Substitutions in a nanobody against a HepT-like protein

A proline sits at the start of a helix near the amino terminus of the target, a HepT-like domain-containing protein from Eubacteriales, and its rigid, nonpolar ring faces the binder, a 116-residue nanobody. All structures and outcomes described here are computed predictions, and none comes from an experiment.

Target sequence: MITPVEYLALKSRVQEELNNIKRLEASLRRLKLFPAIKADSINGLPLDDEISCRVIGSYLHDYYCCLERVFFHIARSFGESIPKGEQWHKELLLEMTLDIPGVRRAVLSKKTMAQVDELRGFRHVFRNAYGFNLSPKKEQLVLAGLAEISRGIKRHLDAFFRDMDQLILKDR

Starting binder sequence: EVQLVESGGGLVQPGRSLTLSCAASGFTFSKYGHGWYRQAPGKQRELVAAIEDSSTAYADSVKGRFTISRDNAKNSIYLQMNSLRPEDTALYYCAAWNLALKLYYWGQGTQVTVSS

In silico complex, binder last:
């Protein structure tokens, strides 16, 4: 069972990652790539240029890493087993959609989990491919979906912590 | 019978300080976690500070401004509130808990109003 001290610490760690996400979104907004892709270039380079792809890929990578850290903090704080093996990233996402009786409610809807899984899949490719082999079409598709992920994540985390705030306060 | 009695609330101007106190009785004080919750009008109750043994934690909205402490000899919990803001206006409750026994206790609250 999570203690009130552990719960406050969890909220702070999650807020730190949400602030990191806000910073990433601000950078993408300055590039006119968030919430919608309105630019056709980055510093004069077309969006399908290799340098532009590396820039976009780096932002998508960091965005996913922030989300994963949120889920990791939640799993650890509630005493959940962290998945091991090659598919542990995907298994962690799936765990966030489960109600765990006596422990916590689901953190994500299945819809939002599926959207985050697309971003996870891109991050896997980004880490394992040479930058000159990144697909501009795939990157732009994932980037275009980021605003909906952002709204879903913020809505679901707000709801999760609002519910948990009441649960941590309940009398016996 | 368990009692938690808060004191120290009042009306203060923004930027000023207050210390809240909570006197506890009717349970083994050192075996419980303790904390401060607040409820602003029209809002749900929120945990703002907690202390469990030597570990403390704070809500982000009060971090750096509020400090929770306890005195086991006096069975008392304190909340030092510095740099008060209008959004800190709320009814502040002292709480005690033992999670192993699933016991939770609340005081009646003390009002803090931050206004010019």
């Amino acid at each position: 069972m999570i203690t009130p001290v552990e719960y406050l610490a969890l909220k702070s760690r999650v807020q730190e990652e949400l602030n990191n996400i806000k910073r990433l979104e601000a950078s993408l907004r300055r590039l006119k790539l968030f919430p919608a892709i309105k630019a056709d270039s980055i510093n004069g380079l077309p969006l399908d240029d290799e340098i532009s792809c590396r820039v976009i890929g780096s932002y998508l990578h960091d965005y996913y890493c922030c989300l994963e850290r949120v889920f990791f903090h939640i799993a650890r704080s509630f005493g959940e087993s962290i998945p091991k093996g090659e598919q542990w990233h995907k298994e962690l996402l799936l765990e966030m959609t489960l109600d765990i009786p006596g422990v916590r409610r689901a953190v994500l809807s299945k819809k939002t989990m599926a959207q985050v899984d697309e971003l996870r899949g891109f991050r896997h490719v980004f880490r394992n491919a040479y930058g000159f082999n990144l697909s501009p079409k795939k990157e732009q598709l994932v980037l275009a979906g980021l605003a909906e992920i952002s709204r879903g994540i913020k809505r679901h985390l707000d709801a999760f912590f609002r519910d948990m705030d009441q649960l941590i306060l309940k009398d016996r | 019978e368990v009692q938690l009695v808060e004191s120290g609330g009042g009306l203060v101007q923004p930027g000023r300080s207050l210390t809240l106190s909570c006197a506890a009785s009717g349970f083994t004080f050192s075996k419980y976690g303790h904390g401060w919750y607040r409820q602003a009008p029209g809002k749900q109750r929120e945990l703002v500070a907690a202390i469990e043994d030597s570990s403390t934690a704070y809500a982000d909205s009060v971090k750096g401004r509020f400090t929770i402490s306890r005195d086991n000899a006096k069975n008392s919990i304190y909340l030092q509130m510095n740099s008060l803001r209008p959004e800190d206006t709320a009814l502040y409750y002292c709480a005690a808990w033992n999670l192993a026994l699933k016991l939770y206790y609340w005081g009646q609250g003390t009002q803090v109003t931050v206004s010019s």

Numbering runs sequentially along each chain and follows no antibody scheme. The proline is target Pro4, which comes after the loop residue Thr3 and shares its helix with Val5, Leu8 and Ser12. The binder meets this stretch with its framework and its CDR2 and CDR3 loops, and also reaches the target's carboxyl end, from Gln166 through Leu169 into a charged tail. Each design is made from, and compared with, the template: the best binder so far, initially the starting sequence.

Design 1 changes binder alanine 59 to phenylalanine, at a CDR2 position that grazes target Leu8. Predicted effect on the binder's hold: looser. The ring makes no more than the same glancing contact, so it may add bulk without finding a place to fit. The template stays.

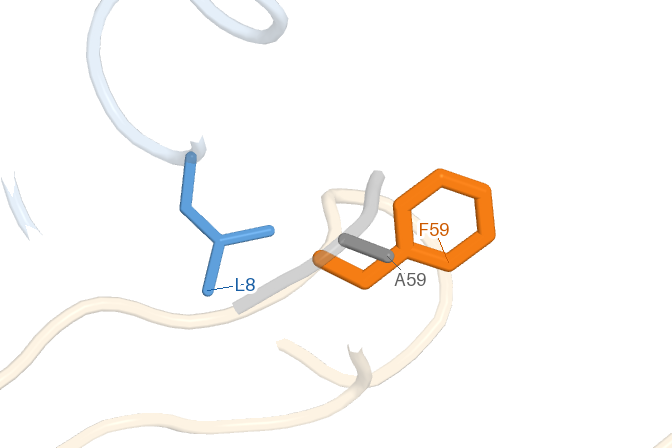
Binder alanine 59 to phenylalanine beside target Leu8, with the old side chain in gray, the new one in orange and the target in blue. Throughout, dashed lines are the polar contacts of just the one model drawn; the discussion ignores those that don't recur across predictions.

Design 2 combines binder serine 55 to isoleucine, threonine 56 to glycine and leucine 101 to tyrosine. The first two, in CDR2, brush target Val5, while the third, in CDR3, has no lasting contact. The bottom line is that predicted binding is essentially unaffected, and the template stays. Binder Ile55 still only brushes Val5, Gly56 and Tyr101 have no steady partner, and binder Tyr104 gains a contact with target Arg172. These three positions seem peripheral.

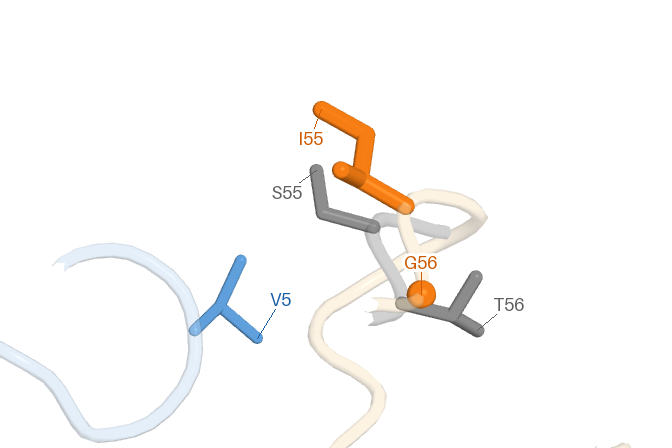
Binder serine 55 to isoleucine and threonine 56 to glycine, near target Val5.

Design 3 changes binder serine 55 to tyrosine, alanine 57 to histidine and tryptophan 97 to tyrosine. The serine skims target Val5, the alanine in CDR2 rests against Val5 and Leu8, and the tryptophan in CDR3 lies on Pro4. If these substitutions are introduced, binding is expected to weaken greatly, so none is kept. No reliable bound arrangement emerges. Crowding of the helix and a smaller ring over the proline are both plausible causes, which this design cannot separate.

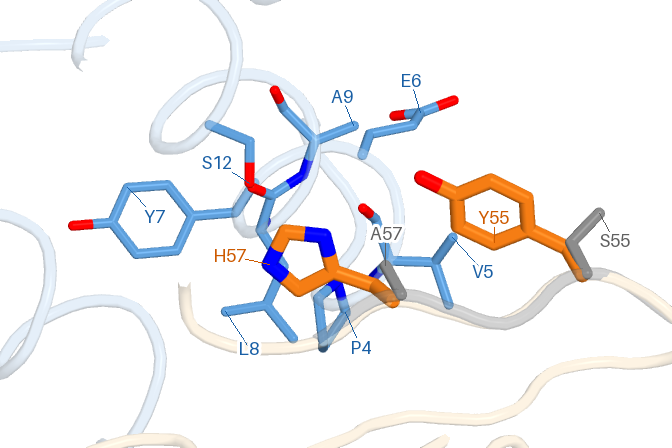
Binder alanine 57 to histidine and serine 55 to tyrosine, laid onto the template's pose near target Pro4, Val5, Leu8 and their neighbors.

Design 4 changes binder tyrosine 58 to phenylalanine in CDR2, where the tyrosine lightly touches target Leu8 and Ser12. When introduced, this substitution has no appreciable effect on modelled binding, and it is not kept. Both light contacts persist, suggesting that the hydroxyl contributes little.

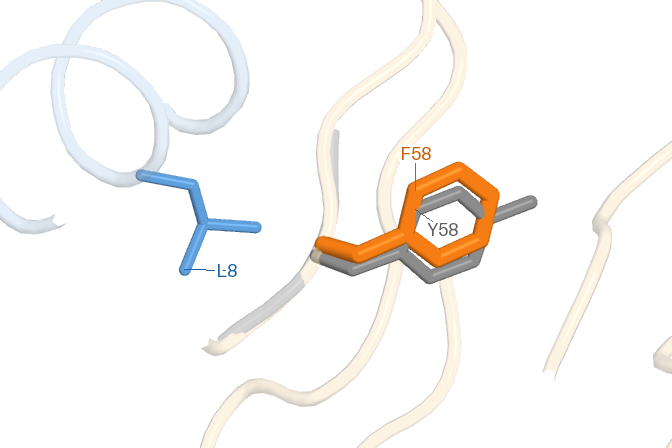
Binder tyrosine 58 to phenylalanine, beside target Leu8.

Design 5 changes the same binder residue at the margin of target Leu8 and Ser12, tyrosine 58, to isoleucine. The calculation suggests unchanged binding, and the template stays. Isoleucine retains only the faint touch on Leu8, while binder Trp106 picks up target Asp171. The aromatic ring at position 58 also appears dispensable.

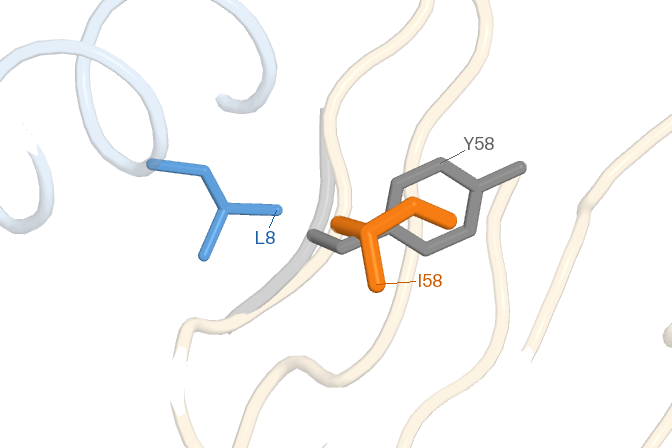
Binder tyrosine 58 to isoleucine, beside target Leu8.

Design 6 changes binder serine 55 to aspartate, tryptophan 97 to methionine and lysine 102 to glutamate. The tryptophan covers target Pro4, whereas the serine and the CDR3 lysine just reach target Val5 and Arg172, respectively. Predicted effect on the hold: much looser. The binder cannot be placed with confidence, and the set is dropped. A flexible methionine may be a poor replacement for a broad, flat ring, although the two new negative charges could also matter.

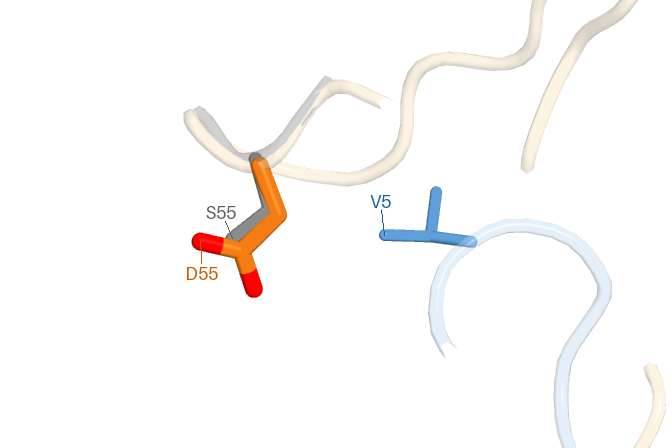
Binder serine 55 to aspartate, laid onto the template's pose near target Val5.

Design 7 combines binder glutamate 52 to lysine, tyrosine 58 to phenylalanine and leucine 101 to isoleucine. The glutamate, in CDR2, hydrogen bonds to target Thr3 and lies against Thr3 and Val5. The tyrosine grazes target Leu8 and Ser12, and the leucine has no steady partner. The bottom line is far poorer predicted binding, so the template stays. There is no trustworthy complex to inspect, but suspicion falls on the charge reversal: lysine cannot accept a hydrogen bond as glutamate can, and the phenylalanine is neutral on its own.

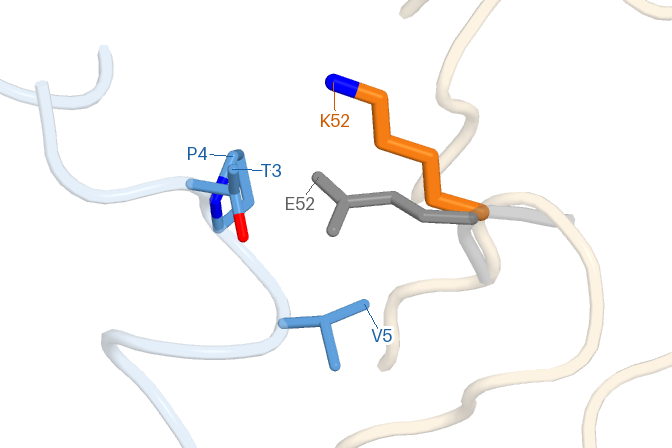
Binder glutamate 52 to lysine, laid onto the template's pose near target Thr3, Pro4 and Val5.

Design 8 changes binder tyrosine 104 to aspartate in CDR3, where the ring leans on target Lys170 and Asp171. If aspartate is introduced, binding is predicted to stay about the same, and it is not adopted. The ring's contacts disappear, and the new carboxylate sits near the similarly charged Asp171. That this costs so little suggests that the target's tail is adaptable or well exposed to water.

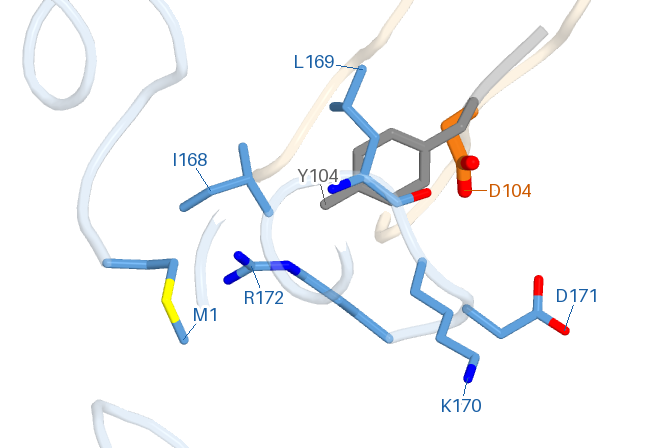
Binder tyrosine 104 to aspartate, with target Met1 and Ile168 through Arg172.

Design 9 changes binder leucine 99 to phenylalanine and leucine 103 to alanine, both in CDR3. The first leucine rests on target Thr3, and the second makes no persistent contact. When introduced together, they improve predicted binding, and this design becomes the template. Binder Phe99 reaches target Met1, Thr3, Pro4 and Leu169, while Ala103 remains unengaged. Binder Trp97 now also meets Leu169, and binder Arg45 gains a backbone hydrogen bond with target Gln166. The larger ring probably helps by bridging the two ends of the target chain, though neither substitution is tested alone.

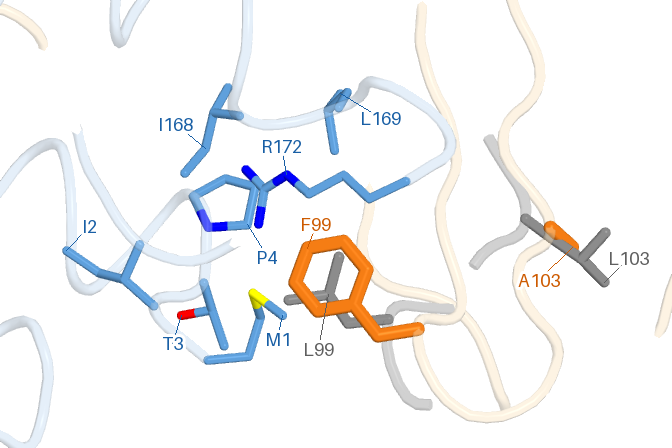
Binder leucine 99 to phenylalanine and leucine 103 to alanine, with target Met1 through Pro4, Ile168, Leu169 and Arg172.

Design 10 changes binder alanine 57 to glycine, removing the methyl group that sits against target Val5 and Leu8. The calculation suggests better binding, and the glycine joins the template. It only skims those two residues, so the contacts do not explain the gain. Perhaps the methyl crowds the helix, or glycine lets the binder's backbone settle more comfortably.

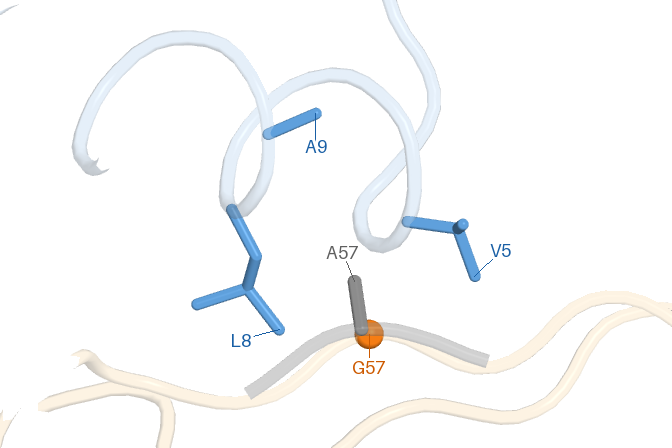
Binder alanine 57 to glycine, facing target Val5, Leu8 and Ala9.

Design 11 changes binder serine 54 to threonine, at a CDR2 position with no stable target contact. Predicted effect on the hold: neither tighter nor looser. Threonine finds no partner either, which probably explains why its extra methyl makes no difference. The template stays.

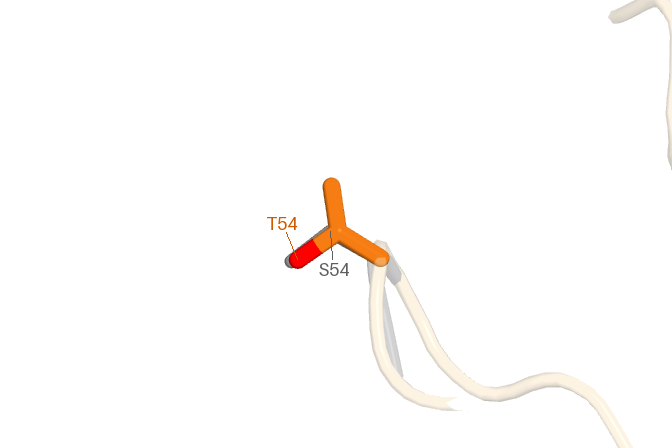
Binder serine 54 to threonine, with no target residue close enough to be drawn.

Design 12 changes binder histidine 34 to tyrosine, glycine 57 to alanine and tyrosine 104 to tryptophan. The histidine, in CDR1, has no steady contact, the glycine skims target Val5 and Leu8, and the tyrosine lies along target Leu169, Lys170 and Asp171. The bottom line is poorer predicted binding, and the set is discarded. Binder Tyr34 stays unengaged, Ala57 presses on the helix again, and Trp104 turns to target Pro4 and Arg172. Binder Trp97 and Phe99 both lose target Leu169, although binder Arg45 gains it and binder Gln44 trades packing for a hydrogen bond to target Gln166. Restoring alanine probably undoes the earlier gain, and the bulky tryptophan may also displace its aromatic neighbors.

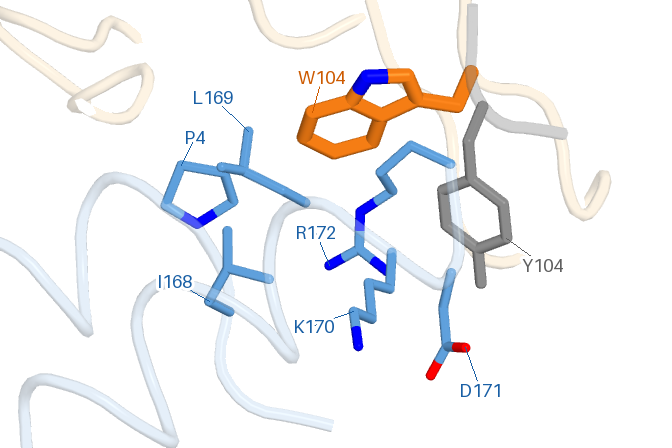
Binder tyrosine 104 to tryptophan, with target Pro4 and Ile168 through Arg172.

Design 13 changes binder serine 54 to threonine, alanine 59 to isoleucine and tyrosine 104 to serine. The serine has no steady partner, the alanine grazes target Leu8, and the tyrosine spans target Leu169 to Asp171. If all three are introduced, binding is predicted to improve, so they enter the template. Binder Ser104 hydrogen bonds to the backbone of Leu169, Ile59 brushes target Leu8 and Lys11, and Thr54 stays free. In the binder's framework, Tyr37 gains a hydrogen bond to the backbone of target Asp165, while Glu46 comes near that residue's like charge. Binder Phe99 exchanges target Thr3 for Arg172. A small hydroxyl side chain may let the target's backbone approach more closely, but the credit belongs to the combination.

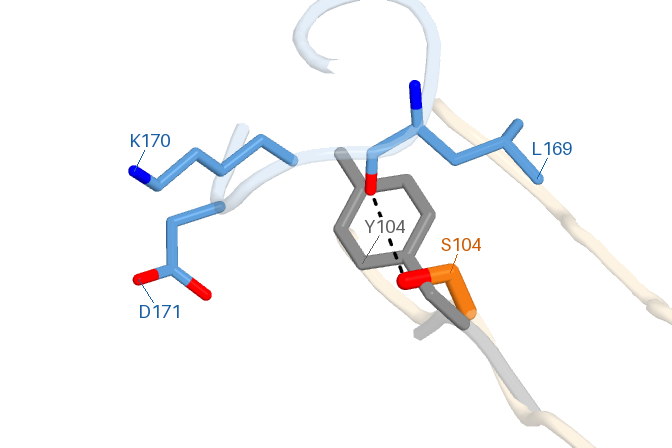
Binder tyrosine 104 to serine, with target Leu169, Lys170 and Asp171.

Design 14 changes binder glutamate 52 to glutamine, at the residue that hydrogen bonds to target Thr3 and nestles against Thr3 and Val5. When introduced, this substitution impairs modelled binding, and the glutamate stays. Glutamine loses the hydrogen bond and makes only marginal contact with either residue. Because the two side chains are nearly the same size, the likely difference is that a charged carboxylate accepts hydrogen bonds more strongly than an amide.

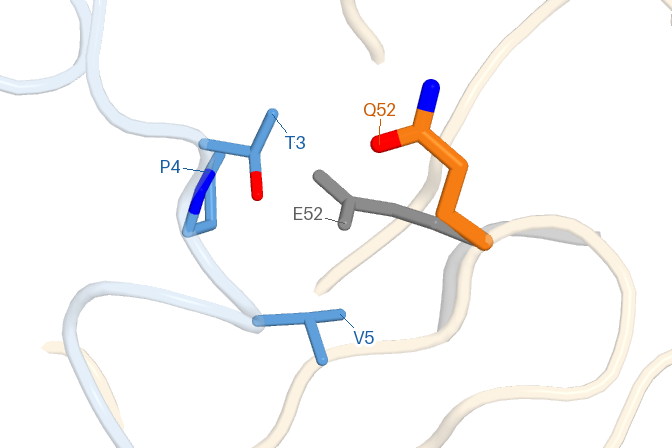
Binder glutamate 52 to glutamine, near target Thr3, Pro4 and Val5.

Design 15 changes binder tryptophan 97 to arginine and lysine 102 to valine. In this template the tryptophan lies across target Pro4 and Leu169, and the lysine rests against target Arg172. The calculation suggests far poorer binding, and neither is kept. Both new residues lack steady contacts, and the binder shifts position. Its Tyr37 loses target Asp165 and Leu169, and its Arg45 loses the bond with target Gln166. Placing a charge at a nonpolar patch is the likelier cause, though the valine may contribute.

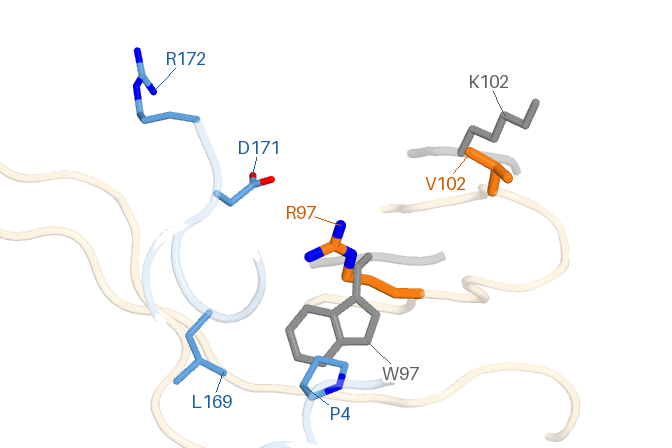
Binder tryptophan 97 to arginine and lysine 102 to valine, with target Pro4, Leu169, Asp171 and Arg172.

Design 16 changes binder serine 55 to arginine and phenylalanine 99 to arginine. The serine brushes target Val5, while the phenylalanine contacts target Pro4, Leu169 and Arg172. Predicted effect on the hold: looser, so the template stays. Binder Arg55 still only brushes Val5. Binder Arg99 hydrogen bonds to the backbone of target Ile2 but gives up the ring's contacts, and binder Lys102 loses Arg172. The new polar bond apparently does not repay the lost packing.

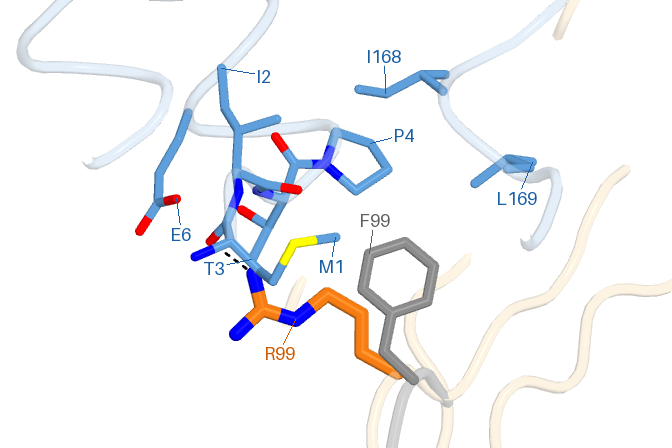
Binder phenylalanine 99 to arginine, with target Met1 through Pro4, Glu6, Ile168 and Leu169.

Design 17 changes binder tryptophan 97 to valine, replacing the ring that spans target Pro4 and Leu169. The bottom line is far poorer predicted binding, and the tryptophan stays. No dependable complex is found. This substitution isolates position 97, and it suggests that nonpolar character is insufficient there: valine is probably too short to cover both target residues.

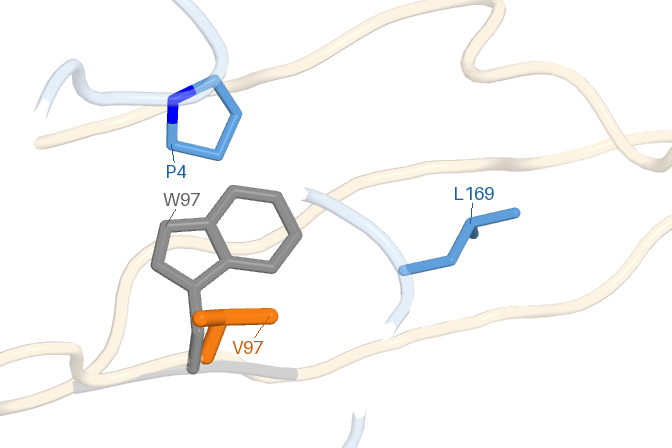
Binder tryptophan 97 to valine, laid onto the template's pose near target Pro4 and Leu169.

The best binder overall is design 13, which has a confidently modelled interface and is predicted to bind far better than the start. It carries serine 54 to threonine, alanine 57 to glycine, alanine 59 to isoleucine, leucine 99 to phenylalanine, leucine 103 to alanine and tyrosine 104 to serine.

Final binder sequence: EVQLVESGGGLVQPGRSLTLSCAASGFTFSKYGHGWYRQAPGKQRELVAAIEDTSTGYIDSVKGRFTISRDNAKNSIYLQMNSLRPEDTALYYCAAWNFALKASYWGQGTQVTVSS

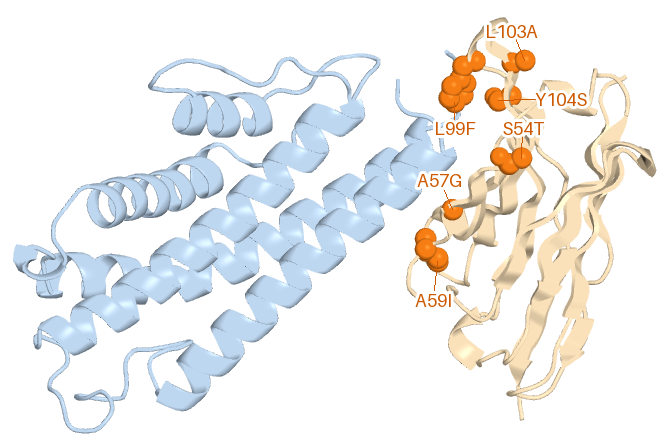
The whole final complex, with the target in pale blue, the binder in pale orange and the side chains that differ from the start as orange spheres.

Against this target, the predictions favor broad aromatic cover over the nonpolar patch formed by Pro4 and Leu169, supplied by binder Trp97 and Phe99. They also favor glutamate at binder position 52 to bond with target Thr3, and glycine at 57 beside target Val5 and Leu8. Serine at binder position 104 suits the backbone of Leu169, though its support comes only from a combination. The binder's framework completes the modelled interface: Tyr37 and Trp106 flank target Leu169, Gln44 and Arg45 meet target Gln166, Leu47 covers target Pro4 and Leu8, and Asp60 and Lys63 bond to target Ser12.

Binder positions 54, 55, 56, 58 and 101 appear to tolerate some variation. The predictions argue against shrinking Trp97, putting a charge in place of either central aromatic residue, neutralizing Glu52 or placing phenylalanine at 59, and, less certainly, against adding bulk at 104.